# A minibinder for a Myxococcia DUF971 protein

The target is a DUF971 domain-containing protein from Myxococcia, and the sequence used here may be just one domain of it. The site centres on an exposed β-strand near the N-terminus and a second stretch of strand beside it.

Target sequence: MSDKQATEVRLDRDNGRVLITWDDESRLQYYLDDLRNQCPCASCQGHSPGEVEPPQVKGALLMNIAEVGNYALKFTWSDGHDTGIYTWSYLAKIGQPVIA

Starting binder, 93 residues: PIVIIRLRFKSGRSFVVERPLSELAGDGHGSPRLFRLFRFLRRIIRKNGAKSLTVILPKKFSRRDKRRADRLARRFRRFAKRQRIRLLLIANN

Structure prediction before any mutation:
Amino acid sequence: MSDKQATEVRLDRDNGRVLITWDDESRLQYYLDDLRNQCPCASCQGHSPGEVEPPQVKGALLMNIAEVGNYALKFTWSDGHDTGIYTWSYLAKIGQPVIA
Amino acid sequence: PIVIIRLRFKSGRSFVVERPLSELAGDGHGSPRLFRLFRFLRRIIRKNGAKSLTVILPKKFSRRDKRRADRLARRFRRFAKRQRIRLLLIANN
Repeated sequence: MSDKQATEVRLDRDNGRVLITWDDESRLQYYLDDLRNQCPCASCQGHSPGEVEPPQVKGALLMNIAEVGNYALKFTWSDGHDTGIYTWSYLAKIGQPVIA
Repeated sequence: PIVIIRLRFKSGRSFVVERPLSELAGDGHGSPRLFRLFRFLRRIIRKNGAKSLTVILPKKFSRRDKRRADRLARRFRRFAKRQRIRLLLIANN
């Protein structure tokens, strides 16, 4: 597994995506709805007792991006959701290549 | 618009400062405030050992603010390279 490190995170509001640039100069994109719907928190994954799997989000708007330690990002969404901890390895796994 | 700068030490503690973009970016010839901040950051990096530096750039509303943010980003990249610490730029808008 590559130990590449992120060097830039950009919210591309015009295209509704997050872009991550890595230290090998590769870039991955994350459309906001996909990113929101792949939130790894227990509630979004249905791992809490008695919890119904939440419906798919459409029209997600990102309010804030913050670091969690050196190992992850936390996104704050317009619906108030902010409990997902997206590790760099998870982000590298779920990102899509940028198509020129 | 506000730039947020976080320096994380090897201990896990952080130093955080928030400054106006115009204050740090200056007019393209340099900013005394930025040079003073870099001198201070260098000193505490040497004293405490640093793990990483995060710079969160503000939402850009004008072409001038975009140019300011781009200049500031380049200066932080150079600073981090000289200090041999990881830099993460977050364009959070």

In the starting model, the binder's fourth strand pairs with the target's strand from Thr7 to Leu11, and its side chains reach across to the target's Ile65, Glu67 and Trp88. All structures here are computed, and every change in binding is a prediction drawn from the modelled interface, not a measurement. Each step makes one mutation in the reference, the best binder so far, and is compared with it.

## The pairing strand

Step 1, Arg86Thr, ranks lower than the starting design. Near the beginning of the fourth strand, the binder's Arg86 lies against the target's Gln5 and hydrogen-bonds to the backbone of Ala6. Threonine offers a hydrogen bond to Gln5 instead, and the binder's Thr54 stops packing against the target's Glu67. The shorter side chain probably lacks the reach to cover this loop.

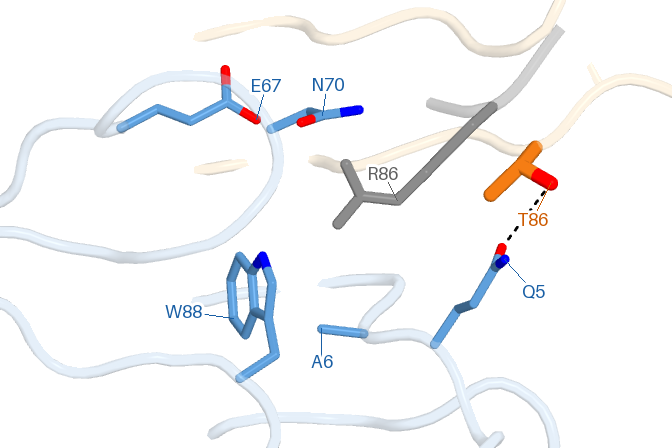
Arg86Thr near the target's Gln5, Ala6 and Glu67, with the old side chain gray, the new one orange and target residues blue. The close-ups each come from a single predicted structure, whose polar contacts are dashed; the description keeps to bonds found in a majority of the models.

Step 2 tries Leu89Ser, and the modelled interface deteriorates. Serine keeps leucine's backbone hydrogen bonds to the target's Thr7 and Val9, but the salt bridge from the binder's Arg77 to the target's Glu8 disappears. With the pairing intact, one possible reading is that a polar side chain suits this spot less well than a nonpolar one.

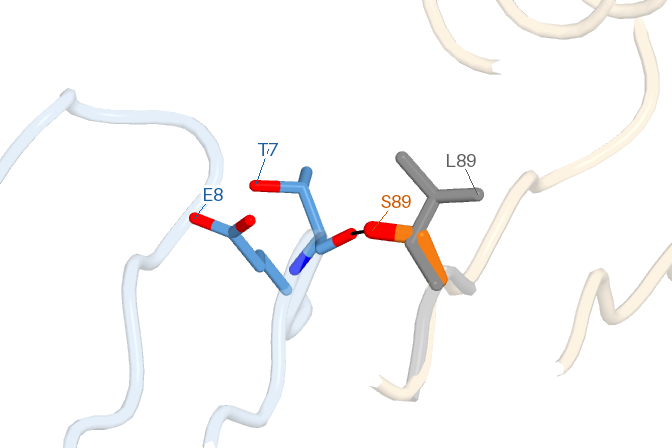
Leu89Ser beside the target's Thr7 and Glu8.

In step 3, Leu87Val leaves the ranking about where it was. Both side chains only graze the target's Ala6 and Thr7, so there is little direct contact to lose. Farther along, the binder's Asn93 settles against the target's Leu11, while its Asn92 gives up a hydrogen bond to the backbone of Ile65.

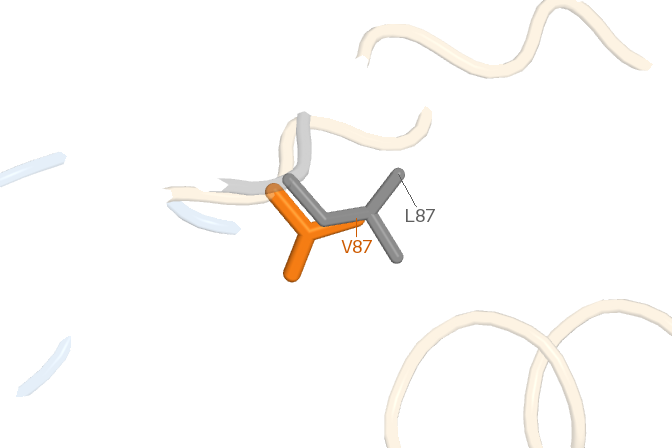
Leu87Val, with no target residue close enough to draw.

Arg86Val, in step 4, brings a large predicted loss. The model cannot place this variant on the target with confidence, so there are no new contacts to compare. Valine is about the size of threonine but lacks its hydroxyl, and the two results suggest that both length and polarity are useful beside the target's Gln5 and Ala6.

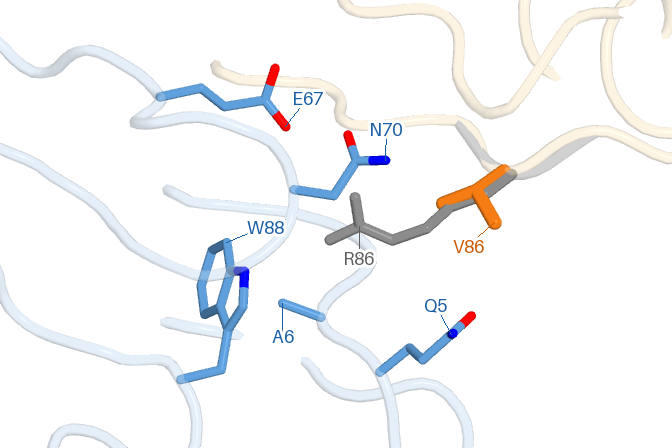
Arg86Val laid onto the earlier design's pose, near the target's Gln5, Ala6 and Glu67.

## The third helix and third strand

Step 5, Asp65Asn, makes no appreciable difference in silico. The mutation removes a negative charge from the binder's third helix, at a position where neither residue holds a steady contact with the target.

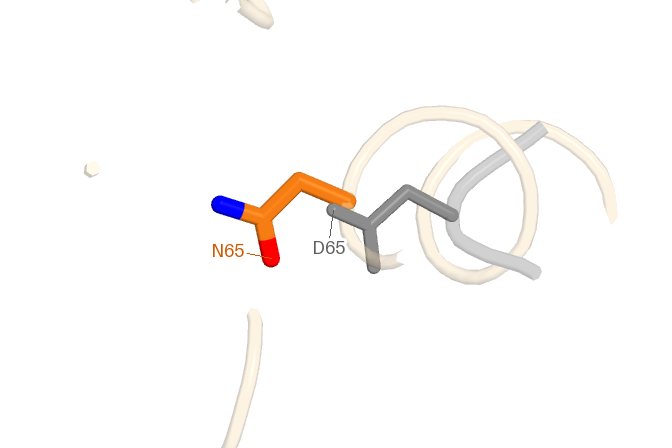
Asp65Asn, with no target residue within drawing range.

With Thr54Glu, in step 6, the design ranks worse. On the binder's third strand, Thr54 packs against the target's Glu67 and hydrogen-bonds to it. Glutamate makes no lasting contact, plausibly because the two carboxylates repel.

The pose also shifts. The binder's Ser52 takes over hydrogen bonding to Glu67, its Lys51 bonds to the backbone of the target's Gly69, and its Arg86 meets Thr7. Meanwhile the binder's Leu88 comes away from the target's Ala6, Thr7 and Glu8, so the effects extend well beyond the mutated residue.

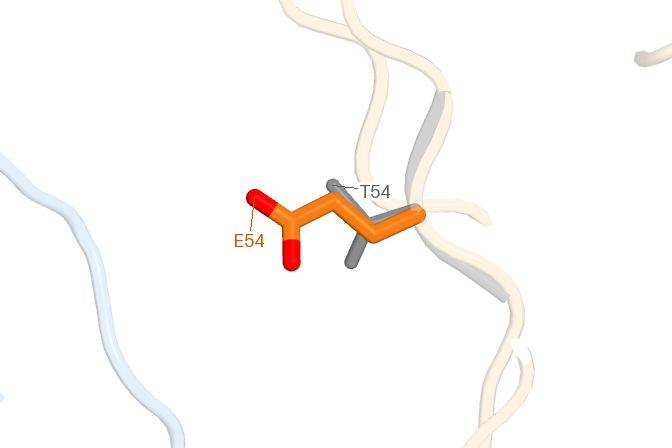
Thr54Glu, with the old binder laid onto the new pose and no target residue close enough to draw.

## Along the fourth strand

Step 7, Asn92Val, ranks level with the reference. At the far end of the binder's fourth strand, asparagine's hydrogen bond to the backbone of the target's Ile65 gives way to valine packing against the same residue. A polar contact and a nonpolar one appear to be a fair trade here.

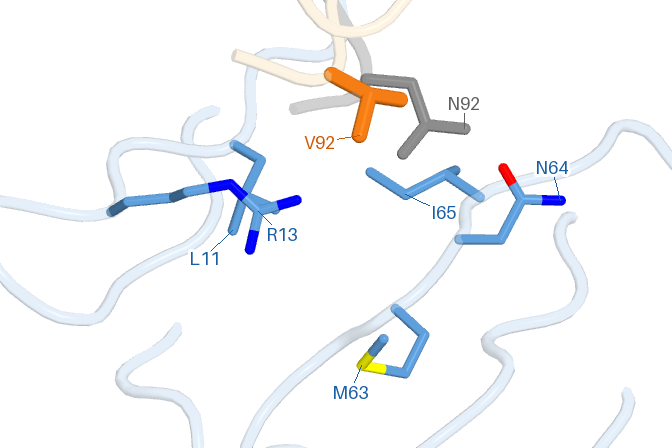
Asn92Val among the target's Leu11, Arg13, Asn64 and Ile65.

Leu87Phe, in step 8, outperforms the starting design in silico and becomes the reference. Like leucine, phenylalanine only brushes the target's Ala6 and Thr7, so its own contacts do not explain the result.

The differences lie elsewhere. The binder's Lys59 moves away from the like charge of the target's Arg13 and hydrogen-bonds to the backbone of Met63, and the binder's Asp70 forms a salt bridge with the target's Arg10. The hydrogen bonds from Arg86 to the target's Ala6 and from Asn92 to its Ile65 are lost. The larger ring may adjust how the binder packs internally and sits on the target.

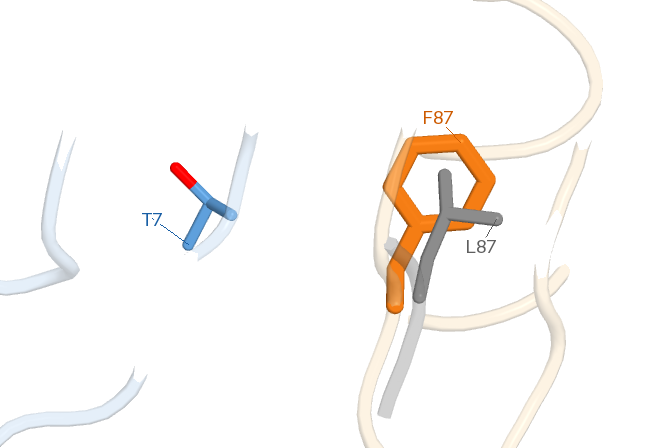
Leu87Phe near the target's Thr7.

Step 9 puts Leu89Arg into the Phe87 design, and the result is a predicted loss. Arginine preserves the strand pairing and leucine's packing against the target's Glu8, and adds a salt bridge to that glutamate. The binder's Arg8 also gains a hydrogen bond to the target's Asn70.

However, the binder's Arg77 loses its own bridge to Glu8, and the links from Lys59 to the target's Met63 and from Asp70 to its Arg10 go too. The new arginine may simply compete for a partner that is already taken.

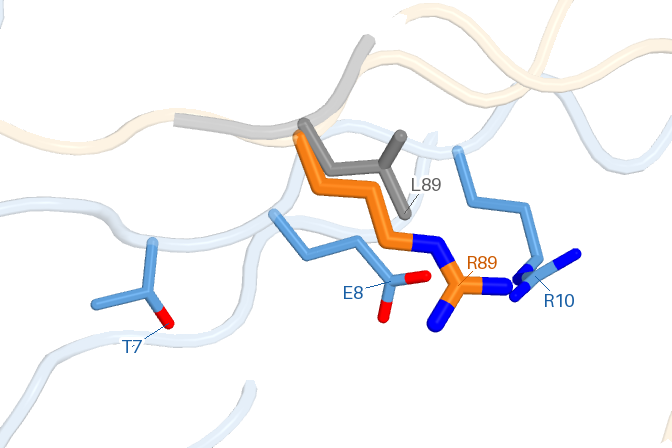
Leu89Arg beside the target's Thr7, Glu8 and Arg10.

In step 10, Leu88Tyr ranks far lower. The binder's Leu88 nestles among the target's Ala6, Thr7, Glu8, Glu67 and Trp88, whereas the tyrosine variant has no reliably predicted pose. A long, rigid ring tipped with a hydroxyl is probably too much for this space, and crowding here could push the paired strands apart.

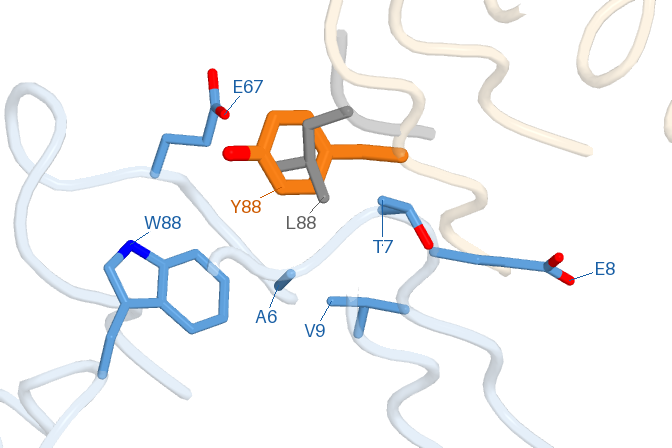
Leu88Tyr among the target's Ala6, Thr7, Glu8, Val9, Glu67 and Trp88.

Step 11 introduces Asn92Glu, and the modelled interface improves. In the Phe87 design, the binder's Asn92 hydrogen-bonds through its backbone to the target's Arg13. Glutamate forms a salt bridge with that arginine and packs against the target's Leu11, while the binder's Asn93 extends the backbone pairing to Leu11.

The binder's Asp70 and Ala91 both lose contact with the target's Arg10, but the trade seems worthwhile. Since valine made no difference here in the starting design, complementary charge is a likely source of the gain. The reference now carries Phe87 and Glu92.

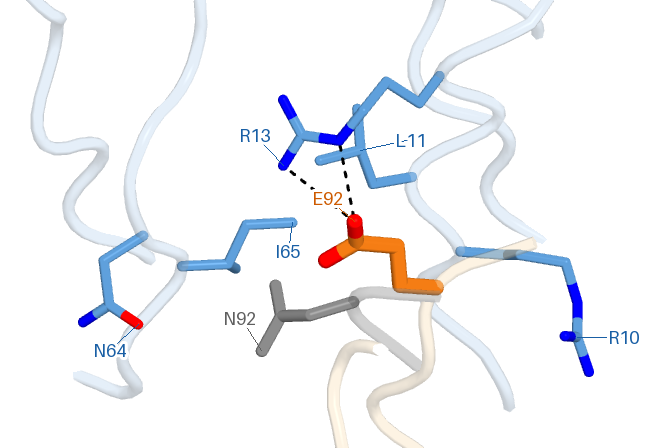
Asn92Glu near the target's Arg10, Leu11, Arg13 and Ile65.

## The rim of the interface

Asp70Tyr, in step 12, underperforms in silico. In this reference the binder's Asp70, on the third helix, only skims the target's Arg10. Tyrosine skims both Arg10 and Glu8 without packing firmly, and the binder's Arg77 loses its bridge to Glu8. The ring may disturb this charged patch while removing a negative charge that suits it.

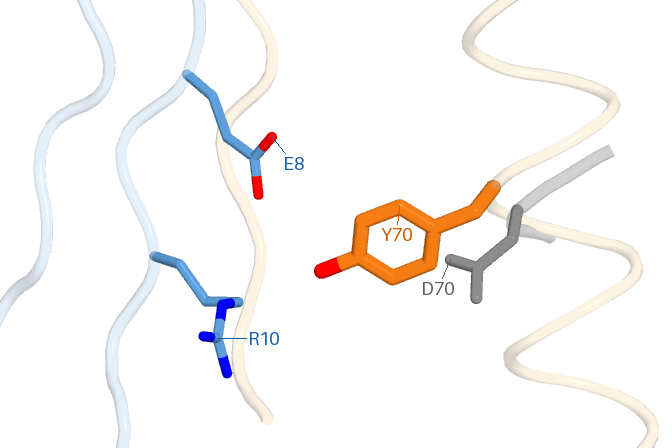
Asp70Tyr near the target's Glu8 and Arg10.

Step 13, Lys51Ile, is a tie with the reference. Lysine, on the binder's third strand, rests against the target's Asn70, and isoleucine hardly reaches it. This peripheral contact appears to contribute little.

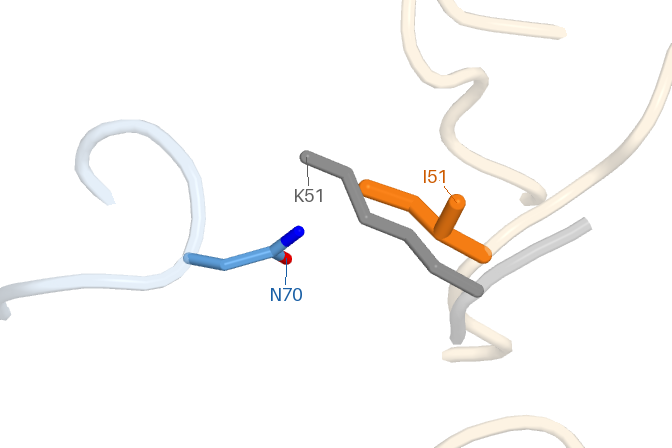
Lys51Ile beside the target's Asn70.

The ranking also holds steady for His29Ser in step 14. The position lies in a binder loop, and neither side chain engages the target consistently.

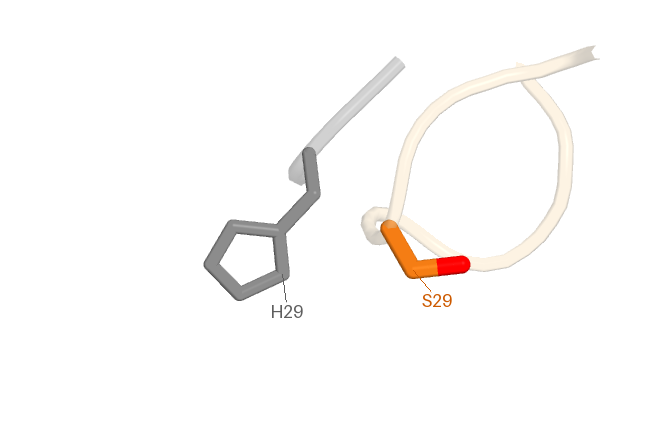
His29Ser, with no target residue near enough to show.

## The strand's neighbours and the scaffold

Step 15 tries Leu89Arg on the design that now includes Glu92, and it ranks worse. As before, arginine keeps the pairing and packing and forms a salt bridge with the target's Glu8, but here it also sits near the like charge of the target's Arg10.

The binder's Arg77 leaves Glu8 and packs against the target's Thr7, while Lys59 loses the target's Met63 and Arg86 loses its Gln5. A loss in both backgrounds suggests that this spot already has enough positive charge.

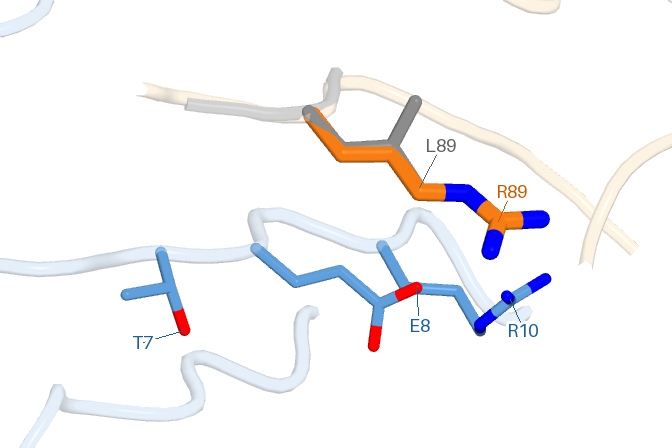
Leu89Arg next to the target's Thr7, Glu8 and Arg10.

In step 16, the binder mutation Arg13Glu yields neither a predicted gain nor a loss. This position, on the binder's second strand, has no stable contact with the target before or after the charge reversal. Elsewhere the binder gains links from Arg8 to the backbone of the target's Gly69, from Lys60 to its Asp14 and from Asp70 to its Arg10, and loses the bond from Lys59 to its Met63. Contacts can evidently rearrange without moving the ranking.

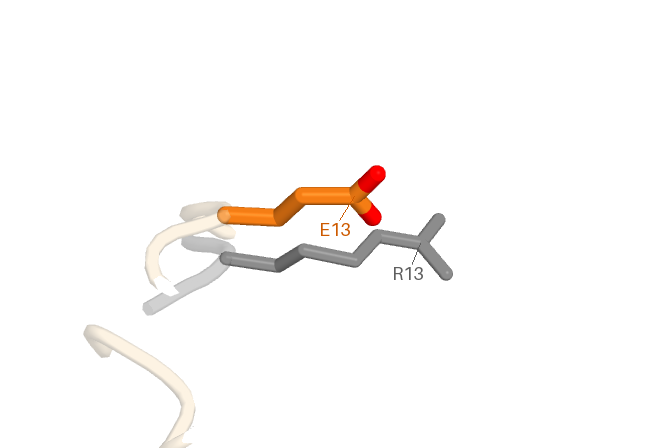
The binder's Arg13Glu, with no target residue close enough to draw.

Leu89Ala, in step 17, ranks about the same as the reference. Alanine retains the backbone bonds to the target's Thr7 and Val9 and still packs against Glu8. The binder's Arg77 trades Glu8 for a salt bridge with the target's Glu25 and packing on Thr7. The binder's Asp70 regains the target's Arg10, while its Lys59 and Arg86 lose Met63 and Gln5.

Every substitution at position 89 breaks the bridge from Arg77 to Glu8, so that break alone cannot explain the losses with serine and arginine. Nonpolar character may matter more than size here, or Arg77's new partner may compensate.

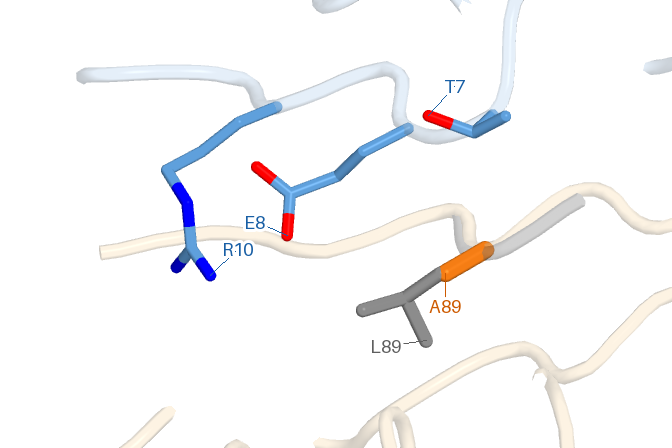
Leu89Ala beside the target's Thr7, Glu8 and Arg10.

Step 18, Leu37Phe, leaves the predicted binding essentially unchanged. Neither residue on the binder's second helix makes steady contact with the target, and the extra bulk seems to be tolerated.

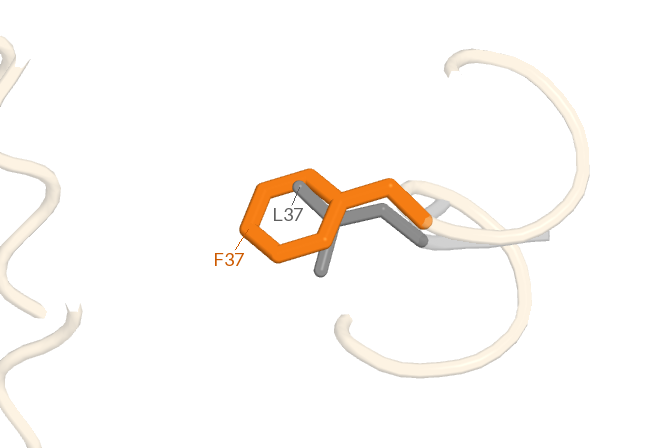
Leu37Phe, with no target residue within drawing range.

Phe87His, in step 19, ranks on a par with the reference. Phenylalanine's light touch on the target's Ala6 and Thr7 is gone, and the binder adopts a different pose. Another ring may serve at this position, but the changed pose makes that uncertain, and Phe87 stays.

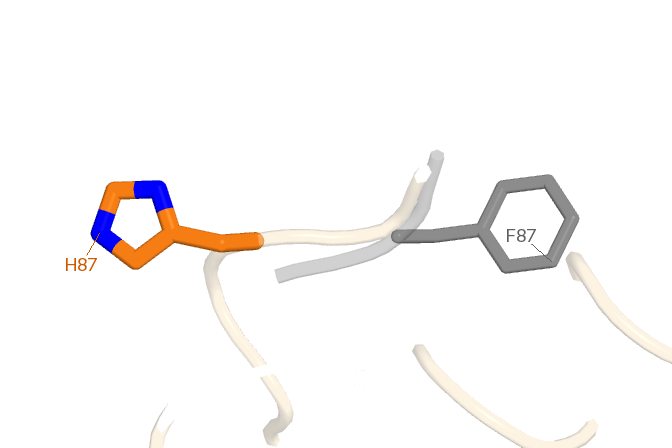
Phe87His, with the old binder laid onto the new pose and no target residue close enough to draw.

## The whole interface

The best design is the one from step 11, which carries Leu87Phe and Asn92Glu. It ranks far higher than the starting design, and its interface is predicted with confidence.

Final sequence: PIVIIRLRFKSGRSFVVERPLSELAGDGHGSPRLFRLFRFLRRIIRKNGAKSLTVILPKKFSRRDKRRADRLARRFRRFAKRQRIRFLLIAEN

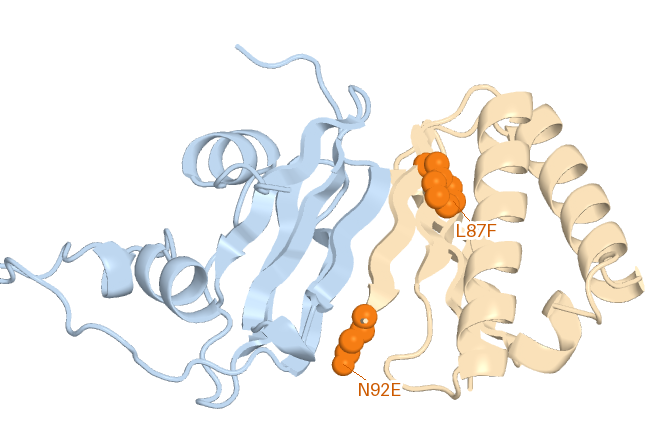
The final complex, with the target pale blue, the binder pale orange and the side chains that differ from the start as orange spheres.

The predictions favor a binder that pairs a strand with the target's Thr7, Val9 and Leu11, here through the backbones of residues 89, 91 and 93. Along that strand they favor a long polar side chain at 86, leucine over tyrosine at 88 against the target's Trp88, a nonpolar leucine or alanine at 89, and glutamate at 92 to meet the target's Arg13. Phenylalanine at 87 appears to help indirectly. The binder's Ile90 packs on the target's Ile65, though no step tests it.

Around the strand, the target's Glu67 is met by a small hydrogen-bonding residue, the binder's Thr54, and by salt bridges from its Arg6 and Arg8. The binder's Arg77 pairs with the target's Glu8. These arginines are also untested, whereas the mutations tried at binder positions 13, 29, 37, 51 and 65 make little difference.

The changes that the predictions disfavor are a short, branched side chain at 86, tyrosine at 88 or 70, serine or arginine at 89, and an acid at 54 facing the target's Glu67.